Fitting a nanobody to the strands of a DUF6504 protein

A site built from β-strands poses an awkward chemical problem: its exposed backbone needs precisely placed hydrogen-bond partners, while the greasy and charged side chains alongside need complements of their own. Here such a site, on a bacterial DUF6504 domain-containing protein, was paired with a nanobody (VHH). All structures and binding outcomes were in silico predictions, ranked by a model's score for the interface.

Target: MTFETIDEPIEVITYFDKKQMKPIRFRWRDRAYRVAAINGIWYDIKGRNREYHFHVATRESGSFELIYDSGDFVWKLGRVCLDD

Starting nanobody: QVQLQESGGGLVQAGGSLRLSCAASGSIANANNMGWYRQAPGKEREFVATIFRDGGIFYADSVKGRFTISRDNAKNTVYLQMNSLKPEDTAVYYCAVNLRPRGDPFGFDFYWGQGTQVTVSS

Structure prediction before any mutation:
């Protein structure tokens, strides 16, 4: 399974479940994607900001890395695997 | 519910190596990713490395090429091989596991170990 690096801004519908931030839908290159599962999360600290990395599976098939930067309040698409 | 126990820390000279282990006391079959973080005195806890169930691996830039993460699912254990150690690697190293609650594909819970001290002398 090979991931491709995209590194593009995206629009993400985000849901707060109590105190957890969860991406639930996103748009990339004029296509909408529905998150089906969050398969992993990790974060890194860059200065005063945190980057939250969400590895998600979508209903439209494929795996996506959604990255939220708490300093800029933006999402970007990191790595993508459009398989199978 | 999952308890994590780190081991393998200690005192080492710059340029040396250490191998950290993190053993889980309960099932990690639901673990999507396991990883290592570290915290030096007076600093925030920072990311070191993570490994996913499917084999995906990410490293912090400061450790790329020197550290290697691996996991043994049969032993419920994650490892961090640390080579070419530098004094700035001195920190308490914490294991973390991200589990999915049963029946919740959007759920995640972090579990943390108690940490193991790594001290690199110049």
């Amino acid at each position: 399974m090979t991931f491709e690096t995209i590194d593009e801004p995206i629009e993400v519908i985000t849901y707060f479940d109590k105190k957890q931030m969860k991406p639930i839908r996103f748009r990339w290159r004029d296509r909408a994607y529905r998150v089906a599962a969050i398969n992993g999360i990790w974060y890194d600290i860059k200065g005063r900001n945190r980057e939250y990395h969400f590895h998600v599976a979508t209903r439209e098939s494929g795996s996506f890395e959604l990255i939220y930067d708490s300093g800029d309040f933006v999402w970007k698409l990191g790595r993508v695997c459009l398989d199978d | 519910q999952v308890q994590l126990q780190e081991s393998g820390g200690g005192l080492v000279q710059a340029g040396g190596s250490l191998r950290l282990s993190c053993a889980a006391s309960g099932s990690i079959a639901n673990a999507n990713n396991m990883g290592w973080y570290r915290q030096a005195p007076g600093k925030e806890r920072e990311f070191v490395a993570t490994i996913f169930r499917d084999g995906g691996i990410f490293y912090a830039d400061s450790v790329k090429g020197r550290f290697t993460i691996s996991r043994d699912n049969a032993k419920n254990t994650v490892y961090l091989q640390m080579n070419s150690l530098k004094p700035e690697d001195t920190a308490v190293y914490y294991c973390a596991v991200n589990l999915r609650p049963r029946g919740d594909p959007f759920g995640f819970d972090f579990y943390w170990g108690q940490g193991t001290q790594v001290t690199v002398s110049s």

Numbering runs sequentially along each chain, and all replacements were in the nanobody. Initially its CDR3 loop lay against the target around I38, CDR1 met target N39 and I41, and CDR2 and the framework covered target W42. Each mutant was made from, and compared with, the best design so far, called the working design.

The first mutant, N33H in CDR1 with F108W in CDR3, was inferior by the score. Asparagine had hydrogen-bonded to the backbone of target I41, whereas histidine only rested against target G40. The larger tryptophan kept target Q20, I38 and I41 but lost K22 and F54. Either loss could have been responsible.

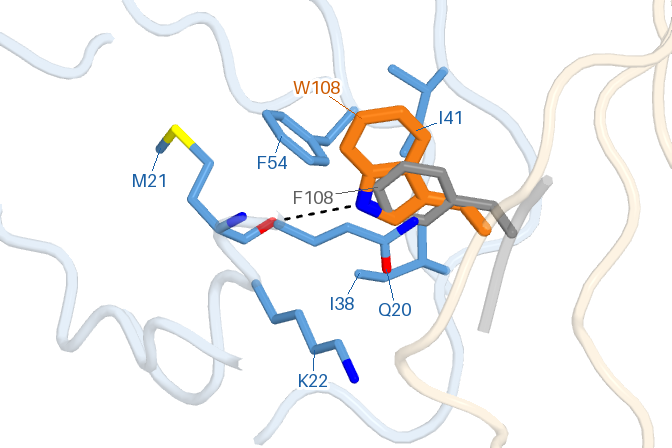
F108W beside target Q20, K22, I38, I41 and F54, with the old side chain gray, the new one orange and target residues blue. Here and below, any dashes link polar atoms that lie close in one sampled model; a bond that most other predictions lack is treated as absent in the text.

N33L alone was predicted to be damaging. Leucine resembles asparagine in size but has no polar side-chain atoms, and it too traded the bond to target I41 for contact with G40. New hydrogen bonds elsewhere apparently did not compensate.

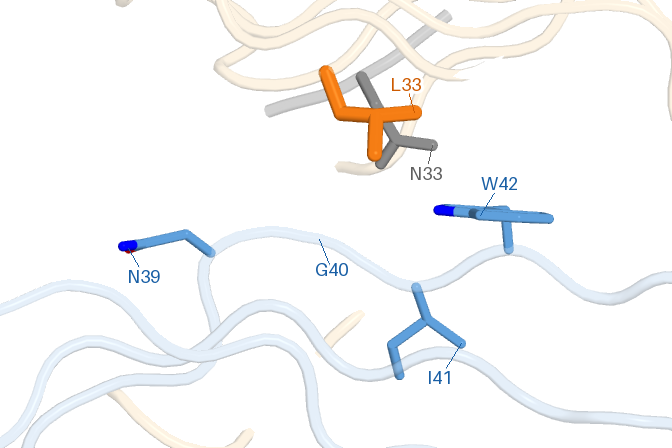
N33L with target N39, G40, I41 and W42.

For P105W in CDR3, the predicted effect was negative. Proline had sat against target A37 and made a backbone hydrogen bond with I38; tryptophan did neither and reached target K22 instead. Proline's ring restricts the backbone, so it may have helped shape the loop.

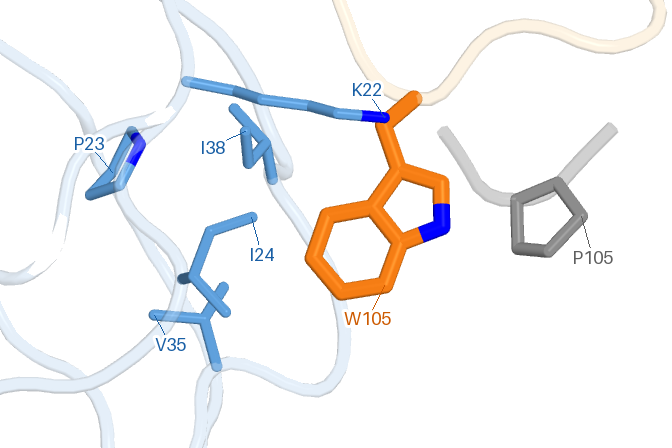
P105W with target K22, P23, I24, V35 and I38, the earlier binder superimposed on the new pose.

Pairing F58W in CDR2 with F108S gave an inferior score. Tryptophan retained phenylalanine's contacts with target W42, H55 and R79, and added F3 and a hydrogen bond to E65. Serine, however, lost every steady contact at 108, and the pose shifted. That loss may have masked any benefit at 58.

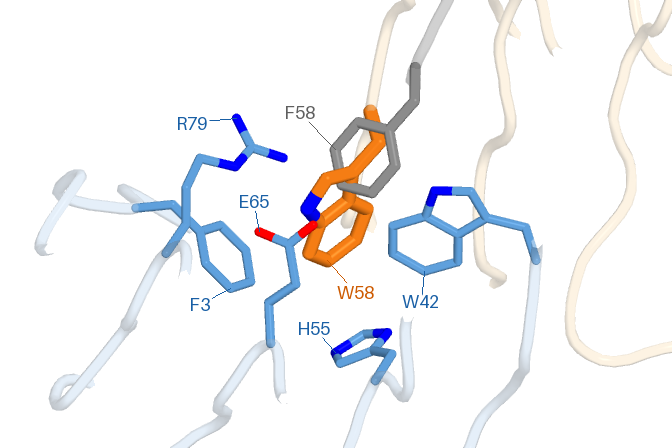
F58W among target F3, W42, H55, E65 and R79.

N33S with G103D in CDR3 was predicted to be damaging. The short serine only grazed target N39 to I41, and position 103 had no steady contact before or after. Histidine, leucine and serine had now all lost the bond to target I41, suggesting that asparagine's amide had the geometry this backbone needed.

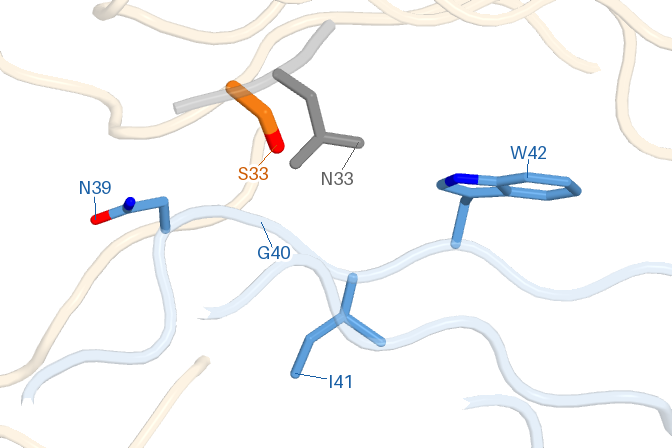
N33S near target N39, G40, I41 and W42.

F108A was inferior by the score, and the model could not place it confidently. Phenylalanine had lain among target Q20, K22, I38, I41 and F54, a surface that a methyl group could hardly cover. With the tryptophan and serine results, this suggested an anchor well sized for a phenyl ring. The starting sequence remained the working design.

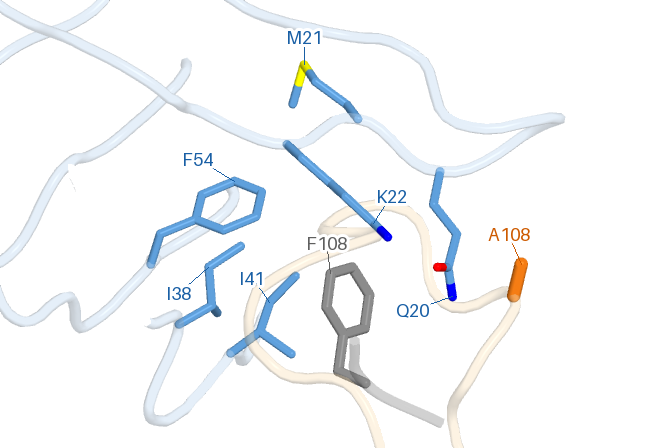
F108A with target Q20, K22, I38, I41 and F54, the mutant superimposed on the earlier pose.

F52V in CDR2 was predicted to be strongly advantageous and became the working design. Valine kept the ring's contacts with target W42 and H55 and added G40. Next door, nanobody R53 gained a backbone hydrogen bond with target N39, and framework Y37 bonded to the backbone of target Y43. The smaller side chain probably let CDR2 settle closer to the strand.

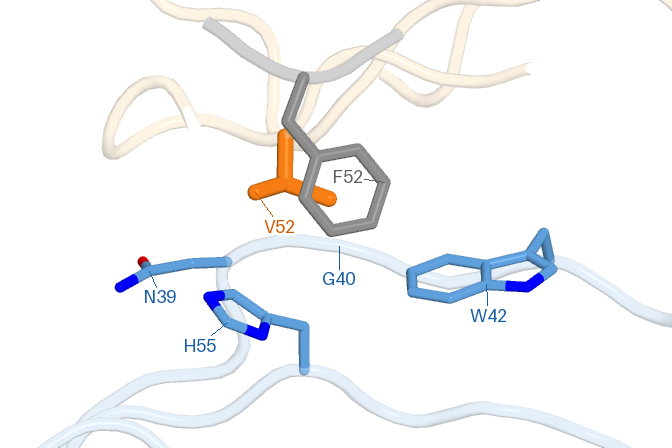
F52V with target N39, G40, W42 and H55.

F58Y with R102D in CDR3 was superior by the score, and both were carried forward. Tyrosine kept target W42, H55 and R79, exchanged F3 for E65, and hydrogen-bonded to H55. Position 102 had no steady contact in either form. A ring bearing a hydroxyl plausibly suited this partly polar patch, although the two replacements were not separated.

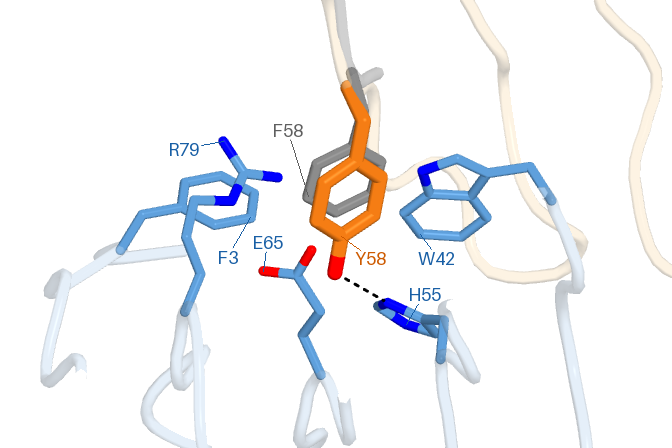
F58Y among target F3, W42, H55, E65 and R79.

The predicted effect of F106G in CDR3 was negative. Phenylalanine had covered target V35, A36 and I38 and made a backbone hydrogen bond to K22. Glycine merely brushed target Q20, M21 and I41 in a shifted pose. Removing the ring probably both uncovered a hydrophobic patch and loosened the loop.

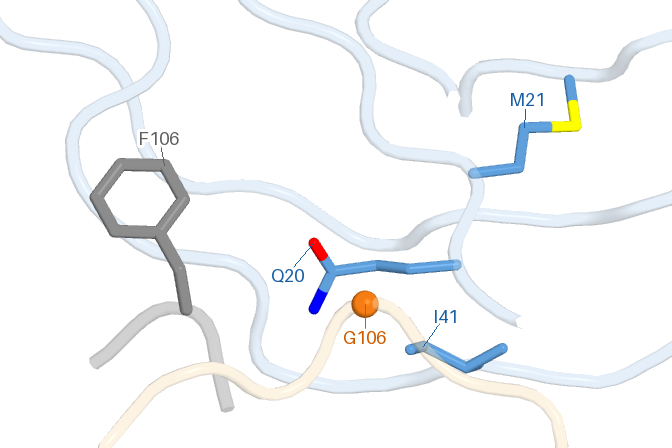
F106G with target Q20, M21 and I41, the earlier binder superimposed on the new pose.

Combining V52L and R53Y in CDR2 with R100S in CDR3 was predicted to be severely damaging. Leucine kept target H55 but lost G40, tyrosine lost the backbone bond with target N39, and serine lost arginine's bonds to N39 and the I38 backbone. All three withdrew from one stretch of strand, so none could be singled out.

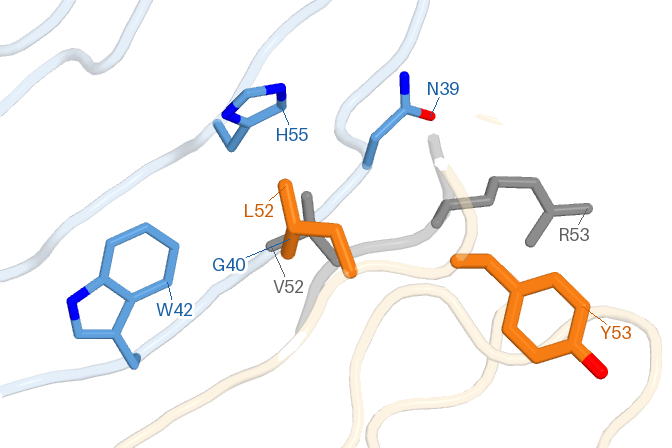
V52L and R53Y with target N39, G40, W42 and H55.

R53K with I57Y, both in CDR2, was far inferior by the score. Lysine preserved the charge but lost the backbone bond and hardly reached target N39. Tyrosine kept isoleucine's backbone bond to target R79. Positive charge alone seemed insufficient at 53, though the tyrosine's bulk may also have mattered.

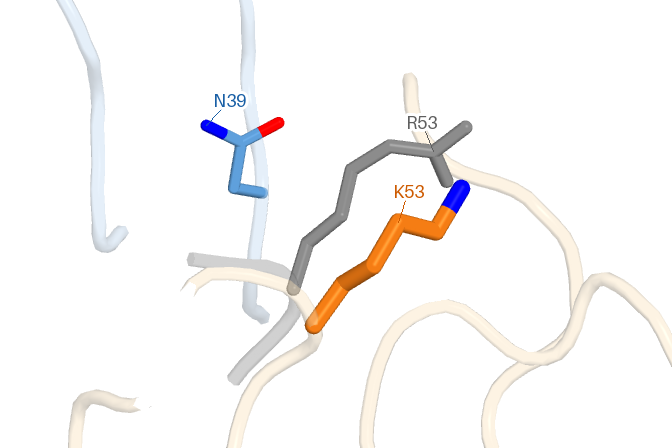
R53K beside target N39.

For N98I, R100V and G107I, all in CDR3, the predicted effect was strongly negative. Position 98 still only skimmed target I41, and 107 moved from the edge of target K22 onto K19. Valine lost both of arginine's hydrogen bonds, while nanobody P105 left target A37 and I38. The loop seemed to have lost much of its hold on the strand.

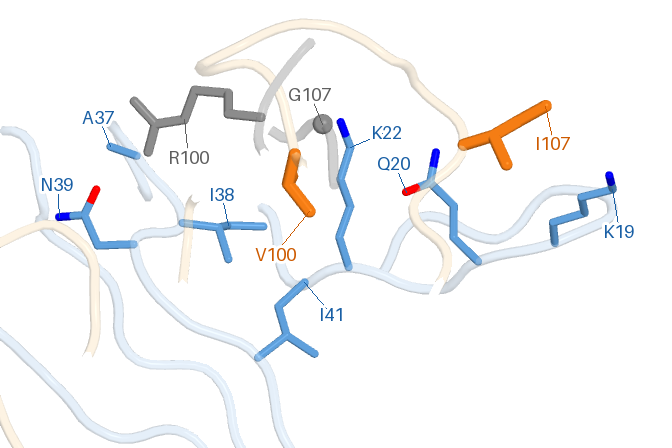
R100V and G107I with target K19, Q20, K22, A37, I38, N39 and I41.

R100H alone was predicted to be highly damaging. Histidine kept the bond to the target I38 backbone but lost the one to N39, as serine and valine had. Arginine's long reach and multiple hydrogen-bond donors were probably what let it engage both.

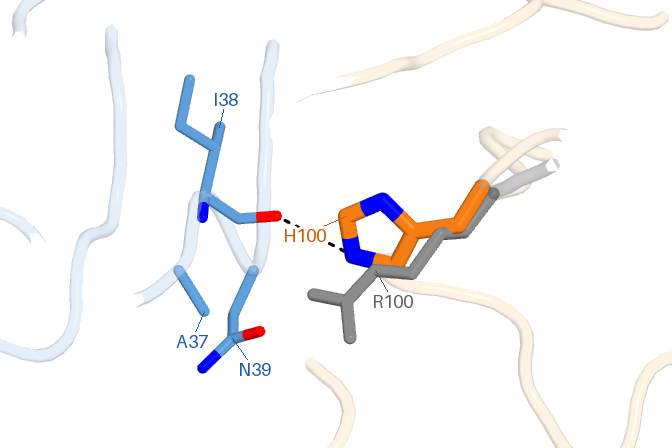
R100H with target A37, I38 and N39.

Y58D scored as far inferior. Aspartate still touched target W42 and formed a salt bridge with R79, but it lost H55 and brought its negative charge close to E65. Nanobody D54 also let go of target H55. The salt bridge apparently could not offset the repulsion and the missing ring.

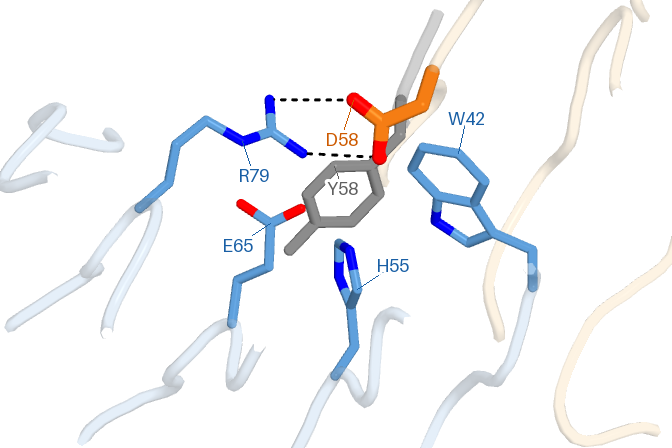
Y58D among target W42, H55, E65 and R79.

M34V in CDR1, with G103D and F110I in CDR3, was predicted to be advantageous, and all three entered the working design. Positions 34 and 103 had no steady target contact before or after, and isoleucine gave up phenylalanine's contact with target I41. Nanobody F108 regained target I38, but the contacts did not clearly explain the gain.

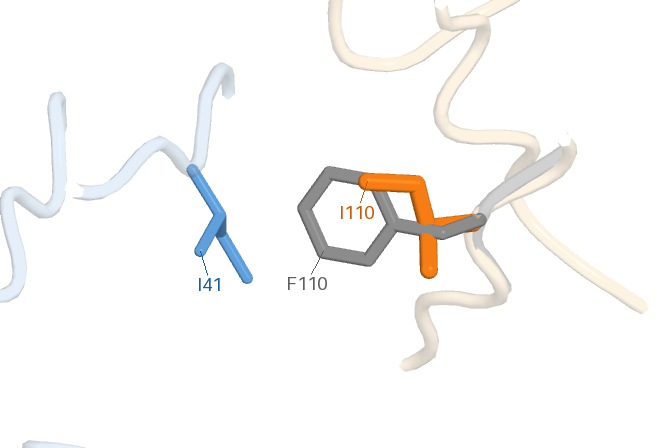
F110I beside target I41.

Y58M with P105R had a negative predicted effect. Methionine kept target W42 and R79 but lost E65 and the hydrogen bond to H55. Arginine preserved proline's contacts with target A37 and I38. The visible losses therefore pointed to 58, although losing proline's rigidity could also have contributed.

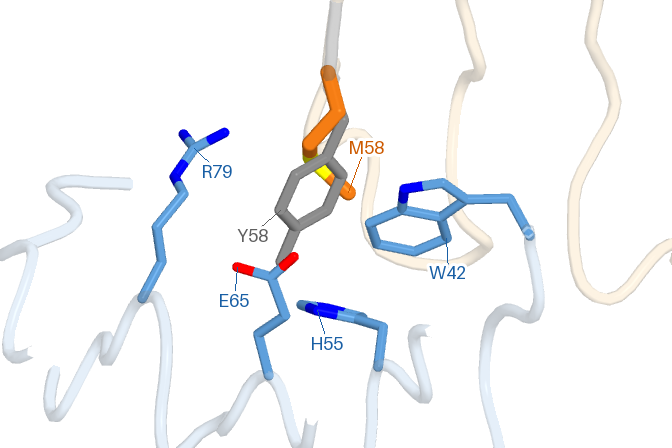
Y58M among target W42, H55, E65 and R79.

The best design overall carried M34V, F52V, F58Y, R102D, G103D and F110I. It was far superior to the start by the score, and its interface was predicted with confidence.

Final nanobody: QVQLQESGGGLVQAGGSLRLSCAASGSIANANNVGWYRQAPGKEREFVATIVRDGGIYYADSVKGRFTISRDNAKNTVYLQMNSLKPEDTAVYYCAVNLRPDDDPFGFDIYWGQGTQVTVSS

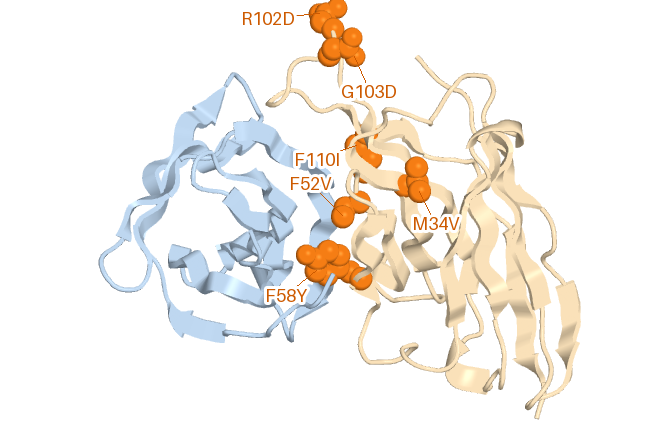
The final complex, with the target pale blue, the nanobody pale orange and side chains that differ from the start as orange spheres.

For this target, the predictions favored hydrogen bonds along the stretch from I38 to I41, supplied by nanobody N33, R100 and the backbones of R53 and P105. They favored phenylalanine at 106 and 108 over the hydrophobic surface around target I38, a compact valine at 52 beside target G40, and tyrosine at 58 against target W42, H55, E65 and R79. Framework Y37, E44 and F47, never varied, completed the modelled interface at target Y43, R50 and W42. The predictions argued against shrinking the two CDR3 rings, putting tryptophan at 105, replacing N33 or R100 even with other polar residues, and placing an acid next to target E65.